# Shaping a nanobody against a HEPN domain-containing protein

The target was a HEPN domain-containing protein: MKEAELLNERSKKFLKEAEDDIKKGFWDLAAFHLEQALQLKLKFLLAKKIGYFSKTHLLSELLREVKKVFPSLSKSLLKEKEKVEELELAYTGARYLPIKYSKEDVKKLLEFVKKAFREVEKHEG

The starting nanobody, numbered sequentially along its chain, was: DVQLVESGGGLVQPGGSLRLSCAASGRTFSIRAMGWFRQAPGKEREFVVAILRSGATIDAVSLEGRFTISRDNAKNTVYLQINSLRPEDTAVYYCASSVKAKNFLRGKADPIDYWGQGTLVTVSS

Structure prediction before any mutation:
Amino acid sequence: MKEAELLNERSKKFLKEAEDDIKKGFWDLAAFHLEQALQLKLKFLLAKKIGYFSKTHLLSELLREVKKVFPSLSKSLLKEKEKVEELELAYTGARYLPIKYSKEDVKKLLEFVKKAFREVEKHEG
Amino acid sequence: DVQLVESGGGLVQPGGSLRLSCAASGRTFSIRAMGWFRQAPGKEREFVVAILRSGATIDAVSLEGRFTISRDNAKNTVYLQINSLRPEDTAVYYCASSVKAKNFLRGKADPIDYWGQGTLVTVSS
Repeated sequence: MKEAELLNERSKKFLKEAEDDIKKGFWDLAAFHLEQALQLKLKFLLAKKIGYFSKTHLLSELLREVKKVFPSLSKSLLKEKEKVEELELAYTGARYLPIKYSKEDVKKLLEFVKKAFREVEKHEG
Repeated sequence: DVQLVESGGGLVQPGGSLRLSCAASGRTFSIRAMGWFRQAPGKEREFVVAILRSGATIDAVSLEGRFTISRDNAKNTVYLQINSLRPEDTAVYYCASSVKAKNFLRGKADPIDYWGQGTLVTVSS
């Protein structure tokens, strides 16, 4: 329970950091923080509701776990599968070329993540 | 199947500009990214640039911003604007597309799902 609430607190902090990044014109950093925000929010939901989540950093794998417990939430988020895929790409490792984002790109990702937070909050109870 | 048709290649002088087009047809709903590779005589096919459905781009590090990709989603067409052309830009330019956006992140041809037949760009006086 305390571990789950720490995940939620960190997810909200990353979302706020992404908003600040957008104000400062740091589009690539904003996209990275949005991915971290959603990743941690999904892990929070799983930890809170079933006491377990995969160690994965892949949003697609987390959403498959979410589908087993909250199929309507997973379906809702995957209506915008392209945004899930693009957020997942924002978490890049060694040997990957960087993705360049515009302000418009990250604003669309921000709105998607905000919607995802609202949907998760509906399932917290 | 997806079919890709390039156009716009030709002979240009150093310092000039050229705009290439690539129209996609068929099962384009499955495509997550489109991009360009090029192949100079005697060389391996090399990555130039790609664009995601959102408009975010992936550029080869060495191209110094001279290559700009854009897309028209209503026409399923991507464009490559090439500026300040140099003799070393002489190559066959290939349109590429993929069902997974990540297949462009390593800048390699192997994971690419669909290729056009290429359009020749020659830079000489």

Every structure and binding outcome here was computed, and none was measured.

## Binder positions 53, 54 and 101

The first mutant, S54→D in the binder's CDR2 loop, was predicted to bind worse than the start. Neither design could be placed reliably on the target, so contacts could not explain the difference. The start remained the running best.

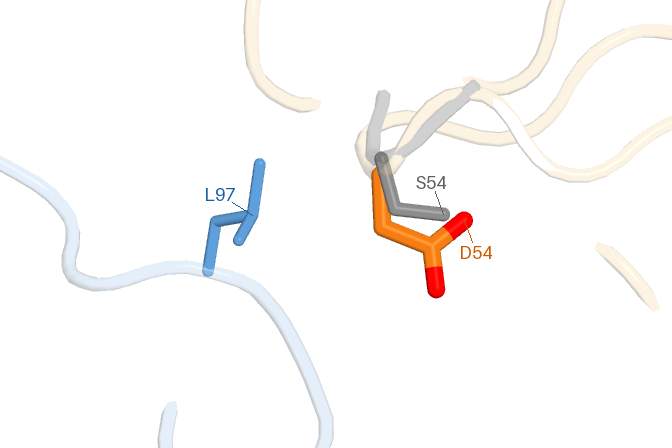
S54→D near target L97, with the old binder laid onto the new pose (old side chain gray, new one orange, target residues blue). Only one of the repeated predictions is pictured each time, with dashes for its possible hydrogen bonds; the discussion ignores those that don't recur across predictions.

R53→S + A101→Q, in CDR2 and CDR3, raised predicted affinity and became the running best. A defined binding mode emerged. Binder S53 rested against target E82 and hydrogen-bonded to target E86. Binder Q101 lay against target E85 and E86, hydrogen-bonded to the backbone of target E82, and used its own backbone to bond to E85. Neutral hydrogen-bond donors plausibly suited this acidic helical surface, though neither replacement was tested alone.

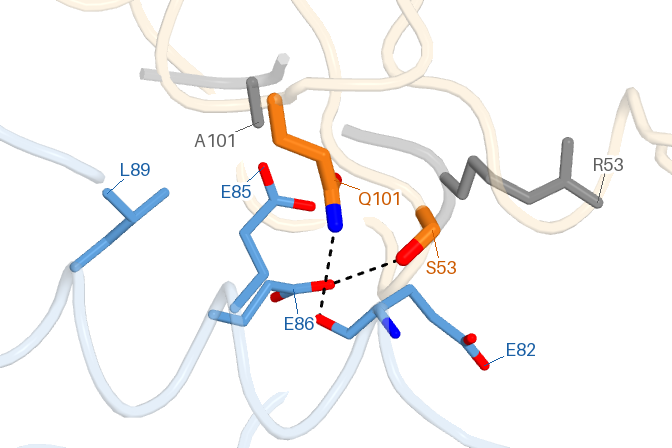
R53→S + A101→Q with target E82, E85, E86 and L89.

## CDR2, CDR3 and the target's loop

F104→Y in CDR3 was predicted to bind far more weakly. Binder F104 had only grazed L97 in the target's loop, yet adding a hydroxyl left the binding mode uncertain. So slight a contact did not explain so large a loss.

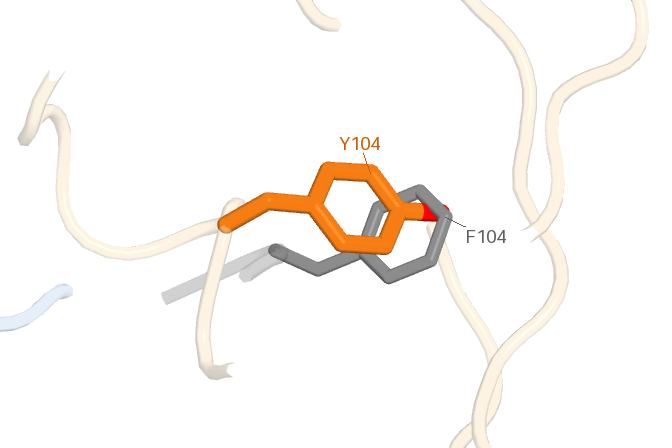
F104→Y laid onto the earlier design's pose, with no target residue close enough to draw.

With G55→A + V99→L, predicted affinity was much lower. Binder G55 had brushed target D105, and binder V99 had brushed target E85, but the mutant had no dependable placement. Both replacements added bulk, and losing glycine may also have restricted the CDR2 backbone.

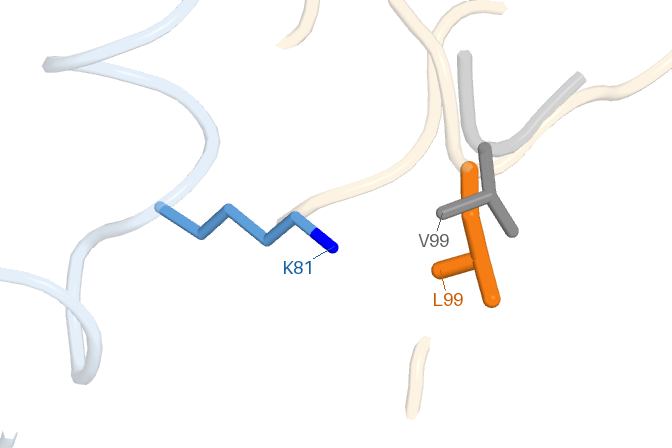
V99→L with target K81.

L52→F + T57→E was predicted to bind worse, and its position on the target was unresolved. Binder L52 had nestled against target E86 and I99, while binder T57 had shared a backbone-to-backbone hydrogen bond with target K100. The larger ring may have fitted poorly, and a glutamate near that lysine brought no net benefit in this pairing.

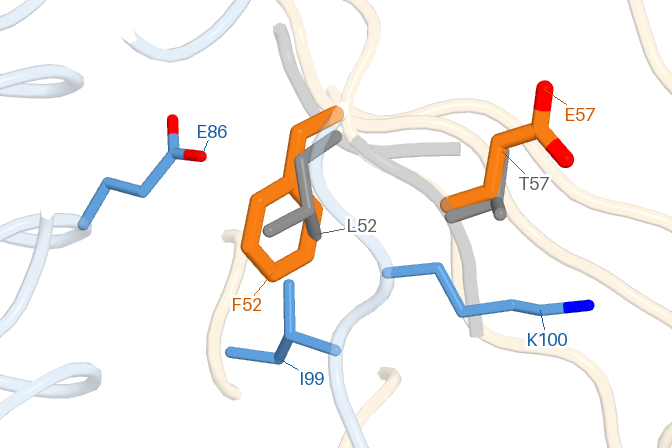
L52→F + T57→E with target E86, I99 and K100.

A56→Y + F104→H was predicted to be very harmful. Binder A56 had sat against target Y101 and D105, with a backbone hydrogen bond to D105, whereas binder F104 had only skimmed target L97. No reliable complex remained. Tyrosine may have been too large for alanine's space, but changing F104 had already been costly alone, so either could have been responsible.

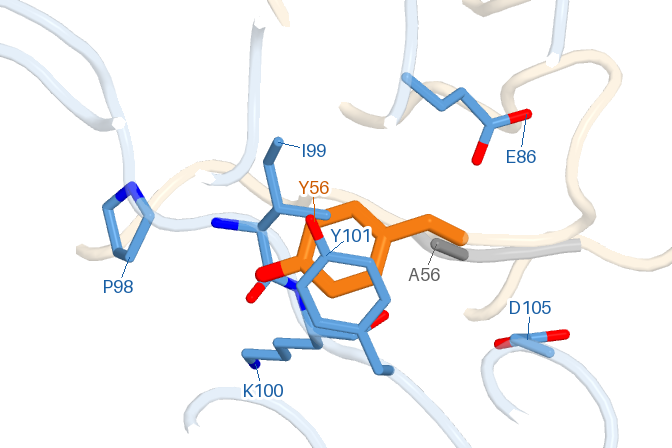
A56→Y laid onto the earlier design's pose, with target E86, P98, I99, K100, Y101 and D105.

L105→Q in CDR3 was predicted to bind much more tightly and was carried forward. The leucine had leaned on target L89, Y96 and I99, with its backbone hydrogen-bonded to that of target L97. Glutamine kept the Y96 contact and the backbone bond, while binder S53 gained a backbone hydrogen bond to target E86. This lone replacement earned the credit despite giving up hydrophobic contact, perhaps because it let the binder settle better against the acidic helix.

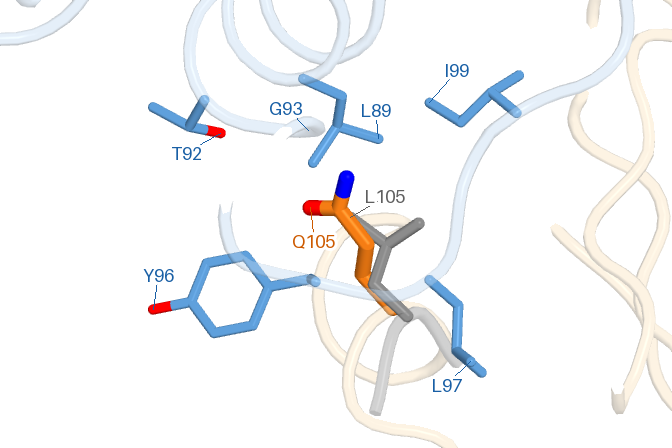
L105→Q with target L89, T92, G93, Y96, L97 and I99.

## The acidic helix and nearby lysines

Against this new running best, G55→P + Q101→L had far lower predicted affinity. Binder P55 pressed on target D105, which glycine had only brushed. Binder L101 met target E85 and L89, but lacked glutamine's hydrogen bonds to target E85 and the E82 backbone.

Elsewhere, binder I31 and S53 lost contact with target E82, S53 lost its backbone bond to target E86, and binder R32 came near the similarly charged target K81. A new hydrogen bond from binder Q105 to the backbone of target L97 apparently could not offset this looser hold on the helix.

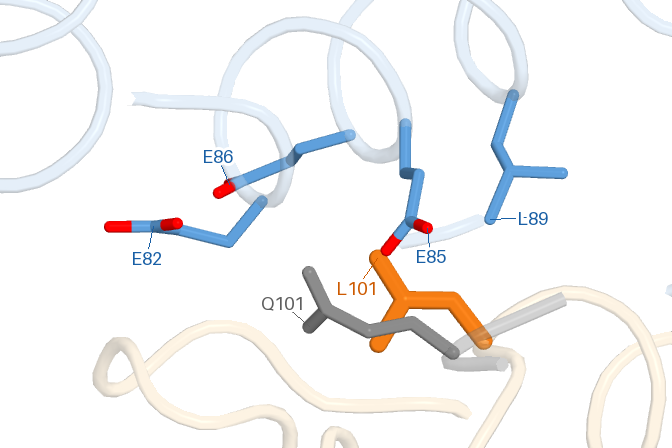
Q101→L with target E82, E85, E86 and L89.

S53→Y + S54→F was predicted to bind much worse. Both binder serines had hydrogen-bonded to target E86 through side chain and backbone. S53 had also touched target E82, and the S54 backbone had bonded to target K108. The mutant could not be placed with confidence, probably because aromatic rings crowded this compact polar network.

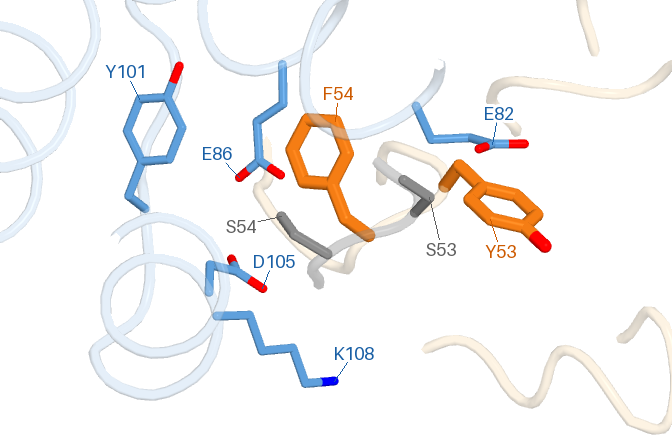
S53→Y + S54→F with target E82, E86, Y101, D105 and K108.

Predicted affinity fell steeply with S54→D + D59→Q, which left no clear binding mode. Aspartate at binder position 54 would have put a negative charge where serine had bonded to target E86. Glutamine at 59 removed the charge behind a salt bridge to target K100. Either effect could have accounted for the loss.

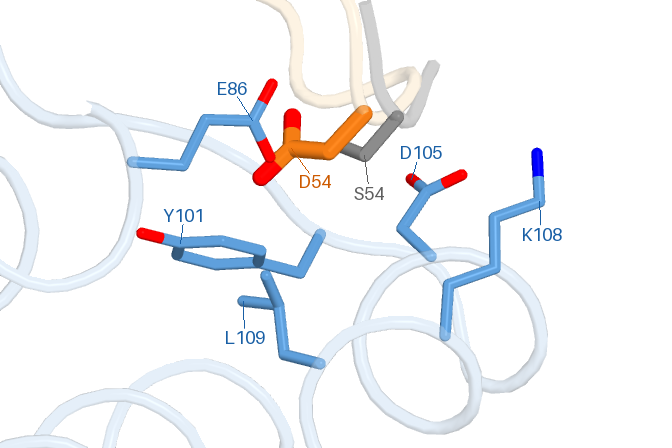
S54→D laid onto the earlier design's pose, with target E86, Y101, D105, K108 and L109.

K100→N + N103→S, both in the binder's CDR3, was predicted to bind far better and became the running best. Local contacts offered little explanation: position 100 only grazed target E85 before and after, and position 103 never made a lasting contact.

The changes came elsewhere. Binder K102 gained a salt bridge to target E88, and binder V61 met target P98. Meanwhile, binder L52 left target I99, and binder S53 lost its side-chain bond to target E86. The pair may have worked indirectly, by adjusting the shape of CDR3.

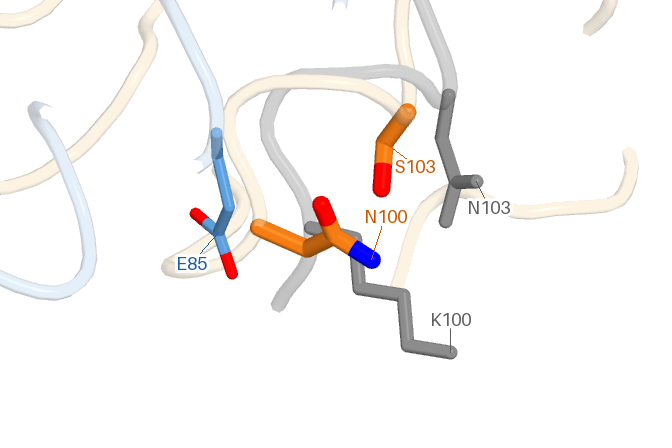
Binder K100→N + N103→S with target E85.

S53→G + K102→G was predicted to bind more weakly. Binder G53 kept the backbone bond to target E86 but lost serine's contact with target E82. Binder K102 had lain along target E85 and L89 and paired with target E88, whereas glycine hardly reached L89. Binder V61 and Q105 also parted from target P98 and L89, respectively.

In exchange, binder L52 and Q105 reached target I99, and Q105 added a hydrogen bond to the backbone of target L97. Those gains seemed to be worth less than the lost side chains.

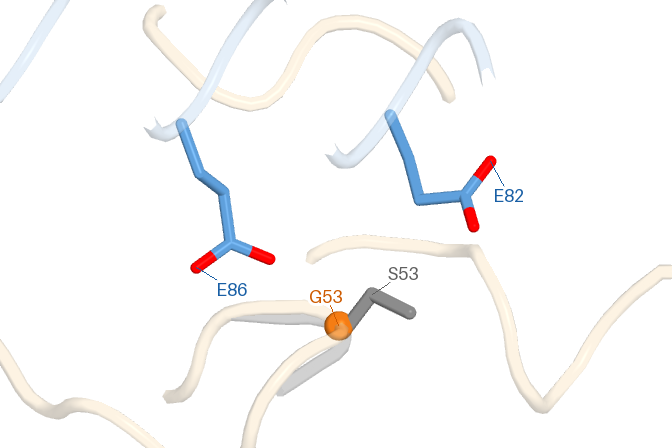
S53→G with target E82 and E86.

## CDR1, CDR2 and binder position 100

For I31→S + S54→N, predicted binding was far weaker, with no trustworthy placement. Binder I31, in CDR1, had rested on target E82. Binder S54 had bonded to target E86 and K108 while sitting against target D105. Asparagine can also donate hydrogen bonds, so serine's small size may have mattered, although the replacement at 31 could have contributed.

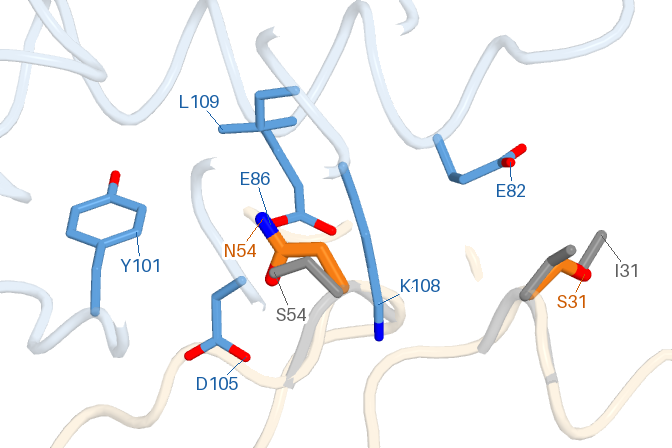
I31→S + S54→N laid onto the earlier design's pose, with target E82, E86, Y101, D105, K108 and L109.

D59→Y was predicted to be strongly harmful. It removed the binder's salt bridge to target K100, and the complex became ill-defined. Together with the earlier mutant containing D59→Q, this suggested that the negative charge mattered, though tyrosine's bulk may have added to the cost.

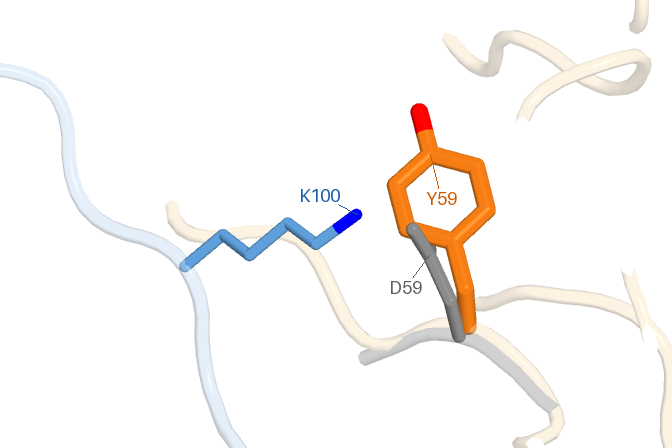
D59→Y laid onto the earlier design's pose, with target K100.

I31→T + N100→S left predicted affinity about the same and was not carried forward. Binder T31 preserved the contact with target E82, and binder S100 skimmed target E85 as asparagine had. Binder A56 stopped leaning on target D105, and binder Q105 lost its backbone bond to target L97, with little apparent net cost.

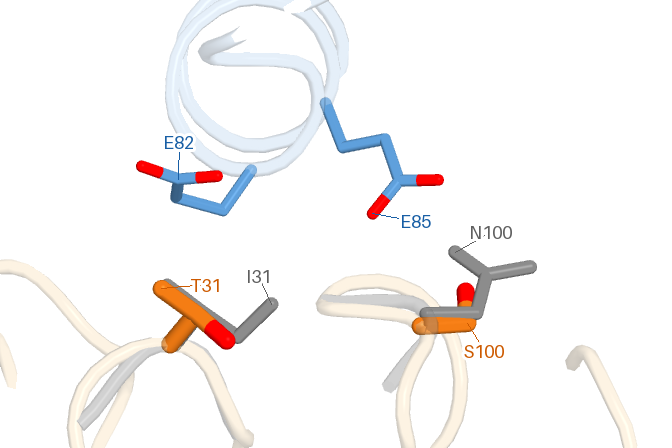
I31→T + N100→S with target E82 and E85.

L52→W + N100→I was predicted to bind far worse, and no settled arrangement emerged. Binder L52 had fitted against target E86 and L89, while binder N100 had scarcely met target E85. As with phenylalanine earlier, an aromatic ring at 52 may have been too large, but both rings came with another replacement.

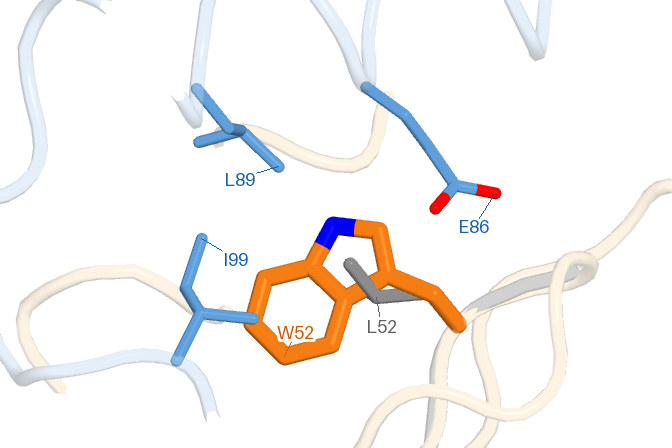
L52→W laid onto the earlier design's pose, with target E86, L89 and I99.

## The whole interface

The best design overall carried R53→S + K100→N + A101→Q + N103→S + L105→Q. It was predicted to bind far more tightly than the start, with a confidently modelled interface.

Its sequence was: DVQLVESGGGLVQPGGSLRLSCAASGRTFSIRAMGWFRQAPGKEREFVVAILSSGATIDAVSLEGRFTISRDNAKNTVYLQINSLRPEDTAVYYCASSVNQKSFQRGKADPIDYWGQGTLVTVSS

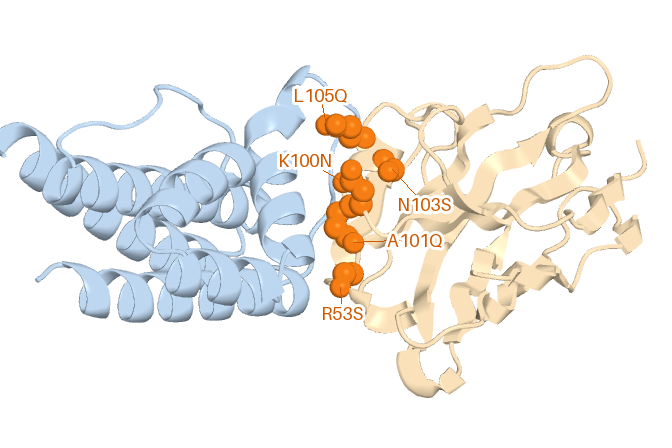
The final complex, with the target pale blue, the binder pale orange and side chains that differ from the start as orange spheres.

Against the target's acidic helix, the predictions favored neutral polar residues: serines at binder positions 53 and 54 beside target E86, and glutamine at 101 across target E82, E85 and E86. They favored charge where it had a specific partner, with binder D59 facing target K100 and binder K102 facing target E88.

Along the target's loop, the favored design used hydrophobic contact and backbone pairing. Binder F47, I58 and V61 covered target L97, P98 and I99, though these binder positions were never varied. Binder T57 paired with the backbone of target K100, and binder Q105 and R106 engaged target Y96, with glutamine clearly preferred over leucine at 105. Nearby, the design retained an aliphatic L52 and the small G55 and A56. Small polar residues at binder positions 100 and 103 were favored as a pair despite making little contact.

The predictions argued against replacing binder D59, putting an acid at 54, or changing even the lightly engaged F104. They also disfavored combinations that stripped the side chains from 53 and 102 or brought aromatic bulk into positions 52, 53, 54 or 56.